# Designing a nanobody against urease subunit gamma

The target is urease subunit gamma from Planosporangium flavigriseum.

Target sequence: MGLKAIPVRWKLIRTDAATKLPPWTRPVSAVNSGSSGHRVGLPESNPEGLAMYLTPRELEKLQILSMAQIAYARKARGLKLNYPEAVSIIAAAALEGAREGKTLEEAMADARTVLTKADVMEGVPELARFVQVEAVFTDGTRLVTVHGPIQ

Starting nanobody, numbered sequentially along the chain: EVQLVESGGGLVQPGGSLRLSCAASGRTFSIKFMGWYRQAPGKGRELVAGIFTVFGAAGYADSVKGRFTISRDNAKNTLYLQMNSLRPEDTAVYYCAFYGRYHVTKTGDDTDYWGQGTLVTVSS

All structures and outcomes here are predicted by computation, not measured in a laboratory.

## CDR3 away from the target

Q: Nanobody residues Y99 and T107 make no lasting contact with the target. What does Y99->Q/T107->R do?

A: The variant ranks better than the start and becomes the parent sequence, the best design so far, on which new variants are built and judged. Neither new residue settles against the target, so contacts do not explain the gain.

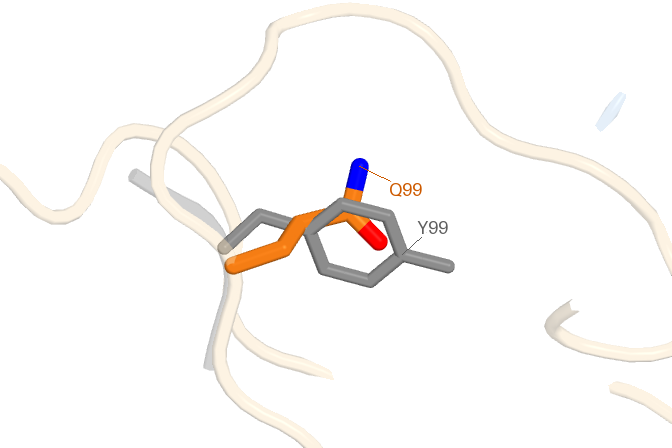
Y99->Q, with the old side chain gray and the new one orange; target residues, blue in close-ups, are too distant to appear here. Only one of the repeated predictions is pictured each time, with dashes for its possible hydrogen bonds; a bond that most other predictions lack is treated as absent in the text.

## The aromatic residues of the three loops

Q: In CDR2, F52 rests against target Y72, K75 and A76, while F55 covers target L65, A68, Q69, Y72 and E96. How does F52->L/F55->L fare?

A: It ranks far worse, and the nanobody cannot be placed reliably. Leucine is hydrophobic too, but may lack the reach and flat face needed on this helical surface.

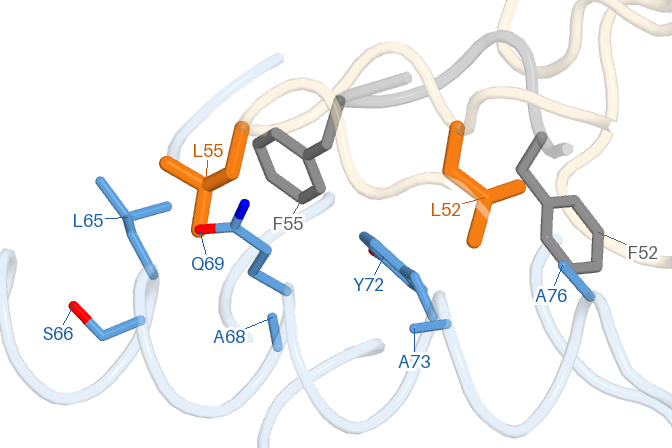
F52->L/F55->L with target L65, A68, Q69, Y72 and A76.

Q: What if the same two rings around target Y72 are changed by F52->L/F55->Y?

A: This variant is far inferior by the score, with no dependable binding geometry. The repeated F52->L is a likely cause, although it is never tested alone.

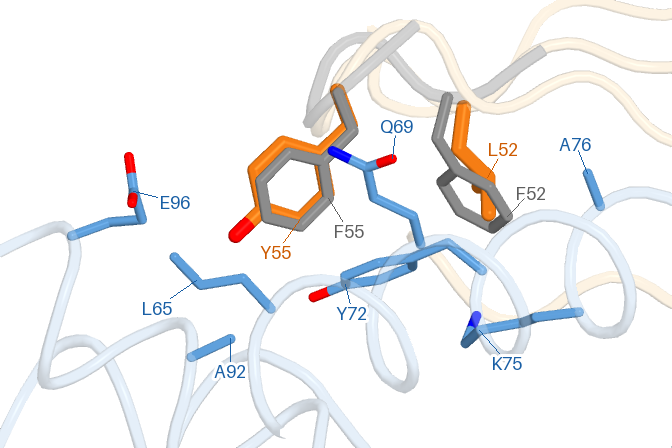
F52->L/F55->Y with target Q69, Y72, K75, A76 and E96.

Q: In CDR3, Y102 contacts target Y72, T113 and V114 and makes a backbone hydrogen bond to K75. Its neighbor H103 lies against target A118 and hydrogen-bonds to D119, while nanobody K106 grazes target R77, G78 and L79. What follows from Y102->L/H103->D/K106->R?

A: The ranking is far worse and the complex uncertain. Aspartate may be repelled by target D119, and leucine may cover less surface than tyrosine.

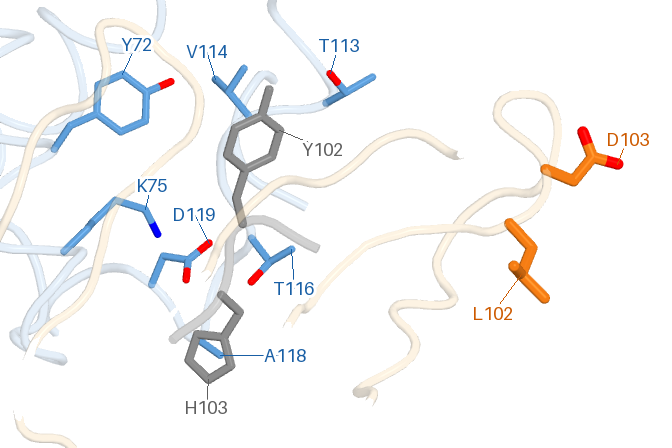
Y102->L/H103->D overlaid on the parent's pose, with target Y72, K75, V114, A118 and D119.

Q: Nanobody F52 meets target Y72, K75 and A76, and nanobody V104 brushes target K75, A76, G78 and D119. How does F52->W/V104->S compare?

A: It ranks much worse, without a trustworthy placement. Tryptophan could be too bulky against the helix, though the polar serine may also contribute.

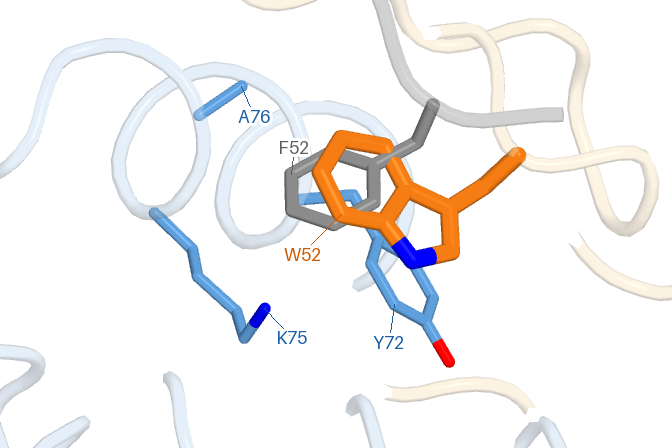
F52->W with target Y72, K75 and A76.

Q: F33 in CDR1 touches target A76, and F55 in CDR2 spans target L65, A68, Q69, Y72 and E96. What happens when F33->Y/F55->Y adds a hydroxyl to each ring?

A: The variant is superior by the score and becomes the parent sequence. Y33 still touches target A76 and now hydrogen-bonds to its backbone. Y55 lies against target Q69 and Y72 and hydrogen-bonds to E96.

Keeping the rings while reaching polar partners probably helps, though neither replacement can be credited alone. That Y55 is acceptable here also strengthens the earlier suspicion of F52->L.

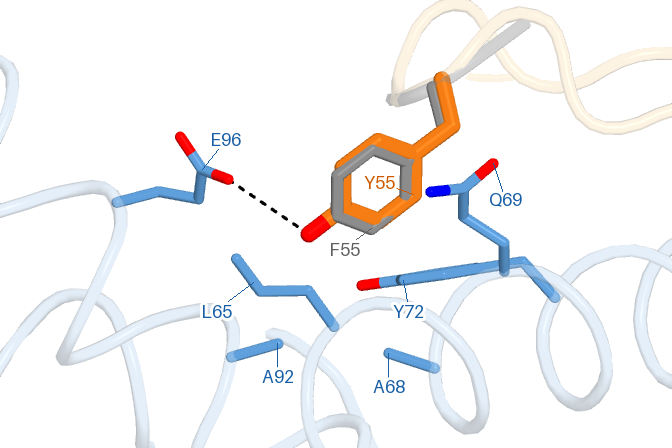
F55->Y with target L65, A68, Q69, Y72 and E96.

## CDR2 along the target helix

Q: Nanobody T53 has no persistent target contact, and A58 only skims target A73 and A76. What is the effect of T53->R/A58->T?

A: It ranks worse than the parent sequence. R53 finds no steady partner and T58 skims the same alanines, so the contacts leave the decline unexplained.

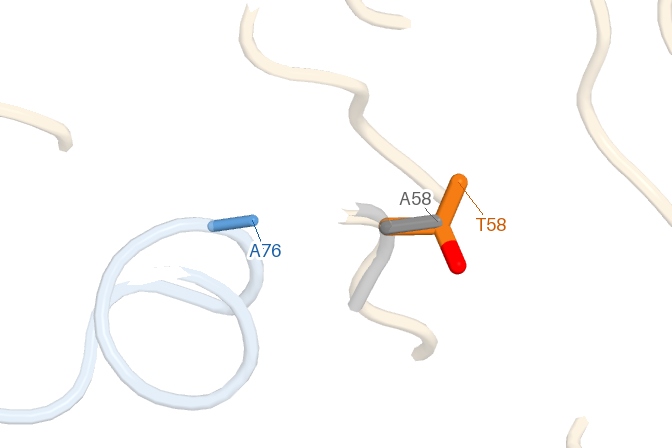
A58->T beside target A76.

Q: Nanobody V54 leans on target Y72. What if it changes along with the lightly touching A58, in V54->P/A58->R?

A: The result is far inferior by the score, and its orientation is unresolved. Proline may distort the loop, or arginine may find too little room beside the helix.

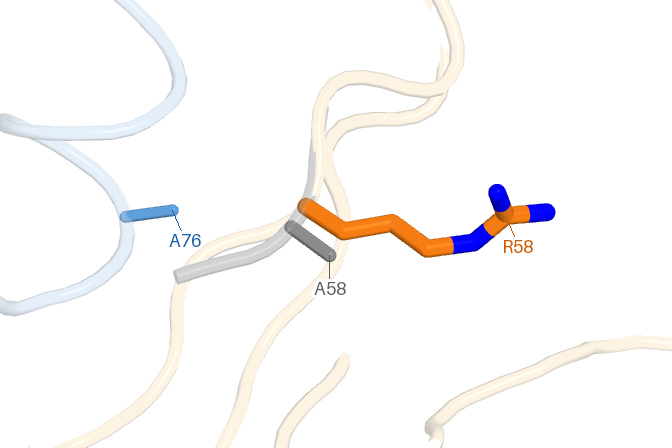
A58->R beside target A76.

## The loops around target Y72 and A76

Q: Nanobody Y33, Y55 and Y102 hydrogen-bond to target A76, E96 and K75, respectively. Where does Y33->R/Y55->W/Y102->W rank?

A: It ranks far worse, with no reliable complex to inspect. The hydroxyls at 33 and 55 are gone, and two larger rings may crowd target Y72.

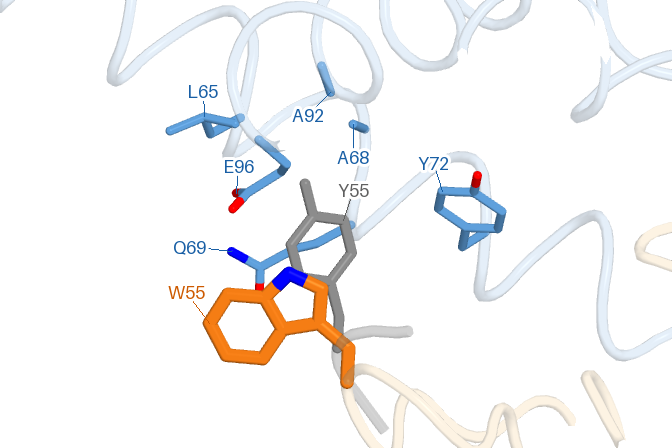
Y55->W overlaid on the parent's pose, with target Q69, Y72 and E96.

Q: Nanobody Y55, A57 and Y102 all press against target Y72. What comes of Y55->H/A57->E/Y102->F?

A: By the score it is far inferior, and its placement is doubtful. Histidine may not reach target E96, and glutamate puts a charge where a methyl group sat. The effect of the milder change at 102 cannot be separated from these.

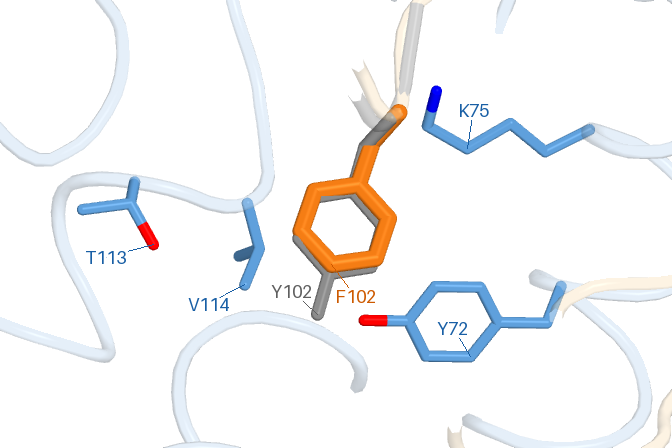
Y102->F overlaid on the parent's pose, with target Y72, K75, T113 and V114.

Q: Nanobody Y55 and H103 each hydrogen-bond to an acidic target residue, E96 and D119 respectively. How does Y55->S/H103->W do?

A: This pair ranks much worse and yields no clear binding mode. Serine is probably too short to stand in for tyrosine, and tryptophan may not reproduce histidine's bonding geometry.

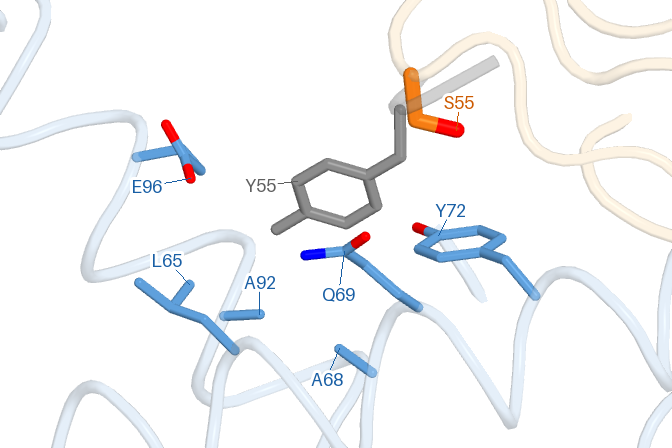
Y55->S overlaid on the parent's pose, with target Q69, Y72 and E96.

Q: Nanobody G50 and V104 both lightly touch target A76, and the valine also brushes target K75, G78 and D119. What about G50->S/V104->A?

A: Small as they are, the replacements rank far worse and leave the pose uncertain. Position 50 may have no room for a side chain, or valine may support the shape of CDR3.

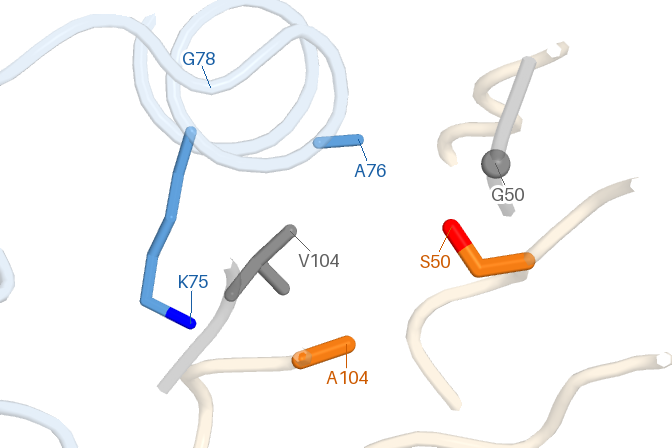
G50->S/V104->A with target K75, A76 and G78.

Q: Nanobody Y33 bonds to the backbone of target A76, and Y55 to target E96. What does Y33->K/Y55->W bring?

A: The variant is greatly inferior by the score, and its contacts cannot be assigned. As with Y33->R, a flexible cation may substitute poorly for the ring, but both variants also carry Y55->W, which could explain either result.

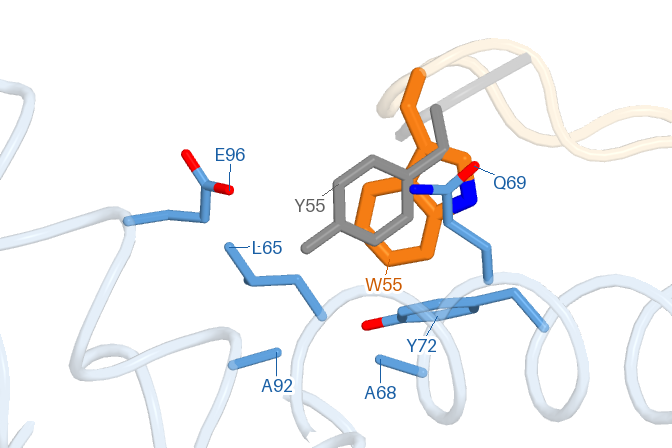
Y55->W overlaid on the parent's pose, with target L65, A68, Q69, Y72 and E96.

Q: With nanobody V54 against target Y72 and nanobody A58 just reaching target A73 and A76, how does V54->Y/A58->M fare?

A: It ranks far worse and has no convincing placement. Both side chains grow, which suggests that this stretch of CDR2 has little spare room.

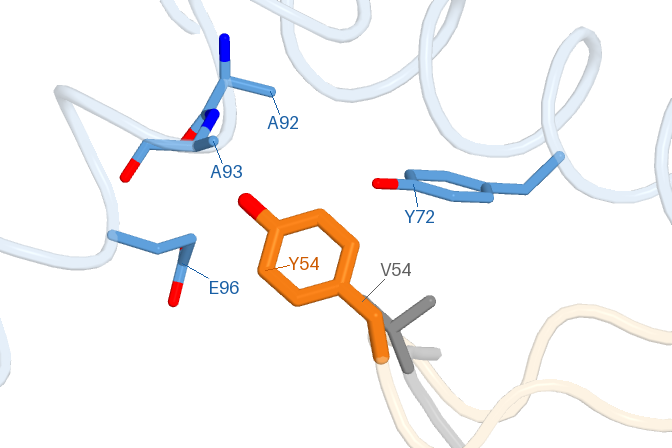
V54->Y with target Y72, A92, A93 and E96.

Q: Nanobody G59 grazes target A73, A76 and R77. In CDR3, Y102 sits against target Y72 and V114, and V104 skims the surface around target G78. What happens with G59->P/Y102->R/V104->L?

A: The design is far inferior by the score, with an unresolved interface. Proline may strain the backbone where glycine was, and arginine may not replace the aromatic contact at 102.

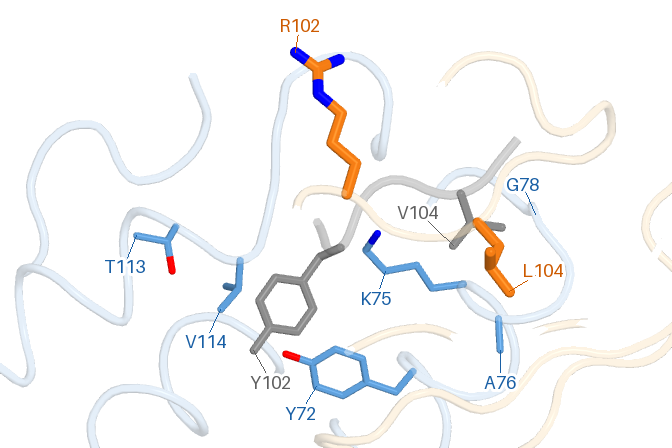
Y102->R/V104->L overlaid on the parent's pose, with target Y72, K75, G78 and V114.

## The margins of CDR1 and CDR3

Q: Nanobody F29, G100 and R101 have no sustained contact with the target. How does F29->D/G100->L/R101->G compare?

A: It ranks better, and all three replacements enter the parent sequence. None of them makes a steady target contact, so the benefit may be indirect, perhaps through loop shape or charge.

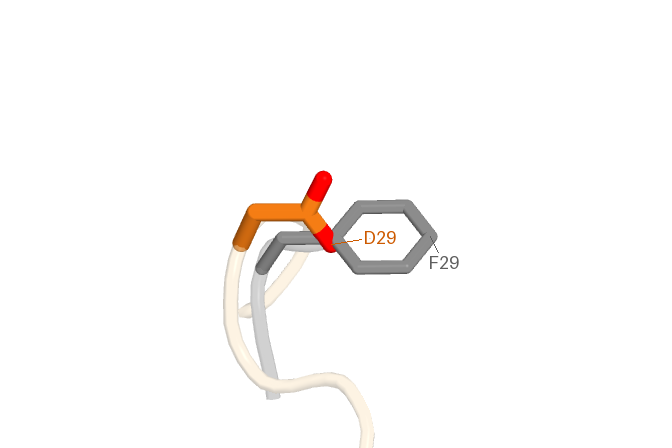
F29->D, with no target residue near enough to draw.

## The contacts near target E96 and D119

Q: Nanobody Y55 now lies against target A68, Q69 and Y72 and bonds to E96, while nanobody V104 rests on target G78. What does Y55->I/V104->Q do?

A: It ranks far worse, and no dependable pose emerges. Isoleucine has neither ring nor hydroxyl, and polar glutamine may suit the contact with G78 less well than valine.

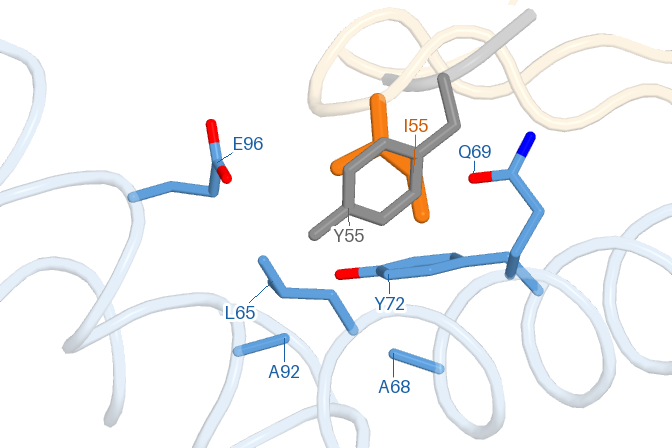
Y55->I with target A68, Q69, Y72 and E96.

Q: Nanobody A58 brushes target A73 and A76, and nanobody H103 contacts target A118 and hydrogen-bonds to D119. What results from A58->T/H103->Y?

A: The variant is far inferior by the score. T58 keeps the light contacts. Y103 still touches target A118 and D119 but lacks the hydrogen bond, and the bond from nanobody Y55 to target E96 also disappears. These losses plausibly explain the drop, though A58->T, present in an earlier inferior variant, may share the blame.

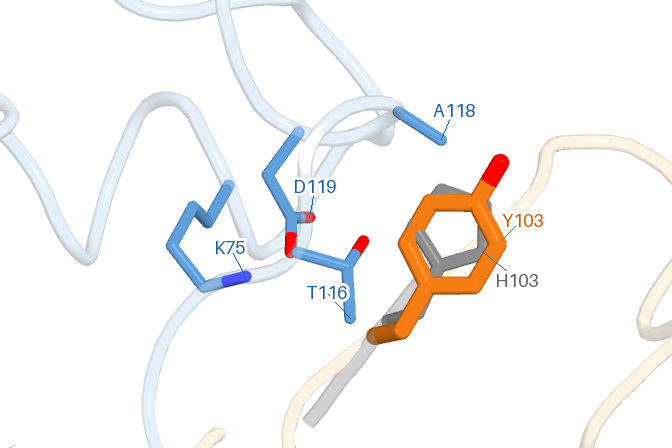
H103->Y with target K75, T116, A118 and D119.

## The whole interface

The best design carries F29->D/F33->Y/F55->Y/Y99->Q/G100->L/R101->G/T107->R. It ranks far better than the start, and its interface is predicted with confidence.

Final sequence: EVQLVESGGGLVQPGGSLRLSCAASGRTDSIKYMGWYRQAPGKGRELVAGIFTVYGAAGYADSVKGRFTISRDNAKNTLYLQMNSLRPEDTAVYYCAFQLGYHVTKRGDDTDYWGQGTLVTVSS

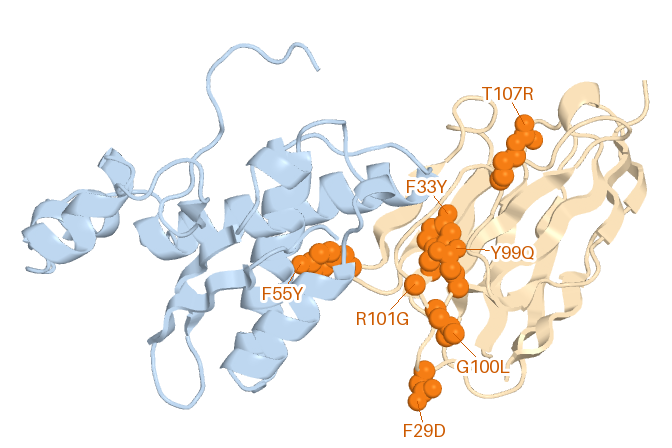
The final complex, with the target pale blue, the nanobody pale orange and the side chains that differ from the start as orange spheres.

The predictions favor a binder that surrounds target Y72 with aromatic F52, Y55 and Y102, supported by compact V54 and A57. They also favor rings that can hydrogen-bond: Y33 to the backbone of target A76, Y55 to target E96 and H103 to target D119. Framework residues L47, Y60 and D62, which are never varied, hold target R77 through packing, a backbone hydrogen bond and a salt bridge, while V104 and K106 in CDR3 cover target G78.

Because the replacements come in groups, rules for single positions remain inferences. The predictions argue against removing the contacting rings, enlarging them to tryptophan, or putting bulk, charge or proline at the small CDR2 positions. They favor preserving that core, adding hydroxyls where a polar partner is within reach, and exploring CDR1 and CDR3 positions that lie outside the interface.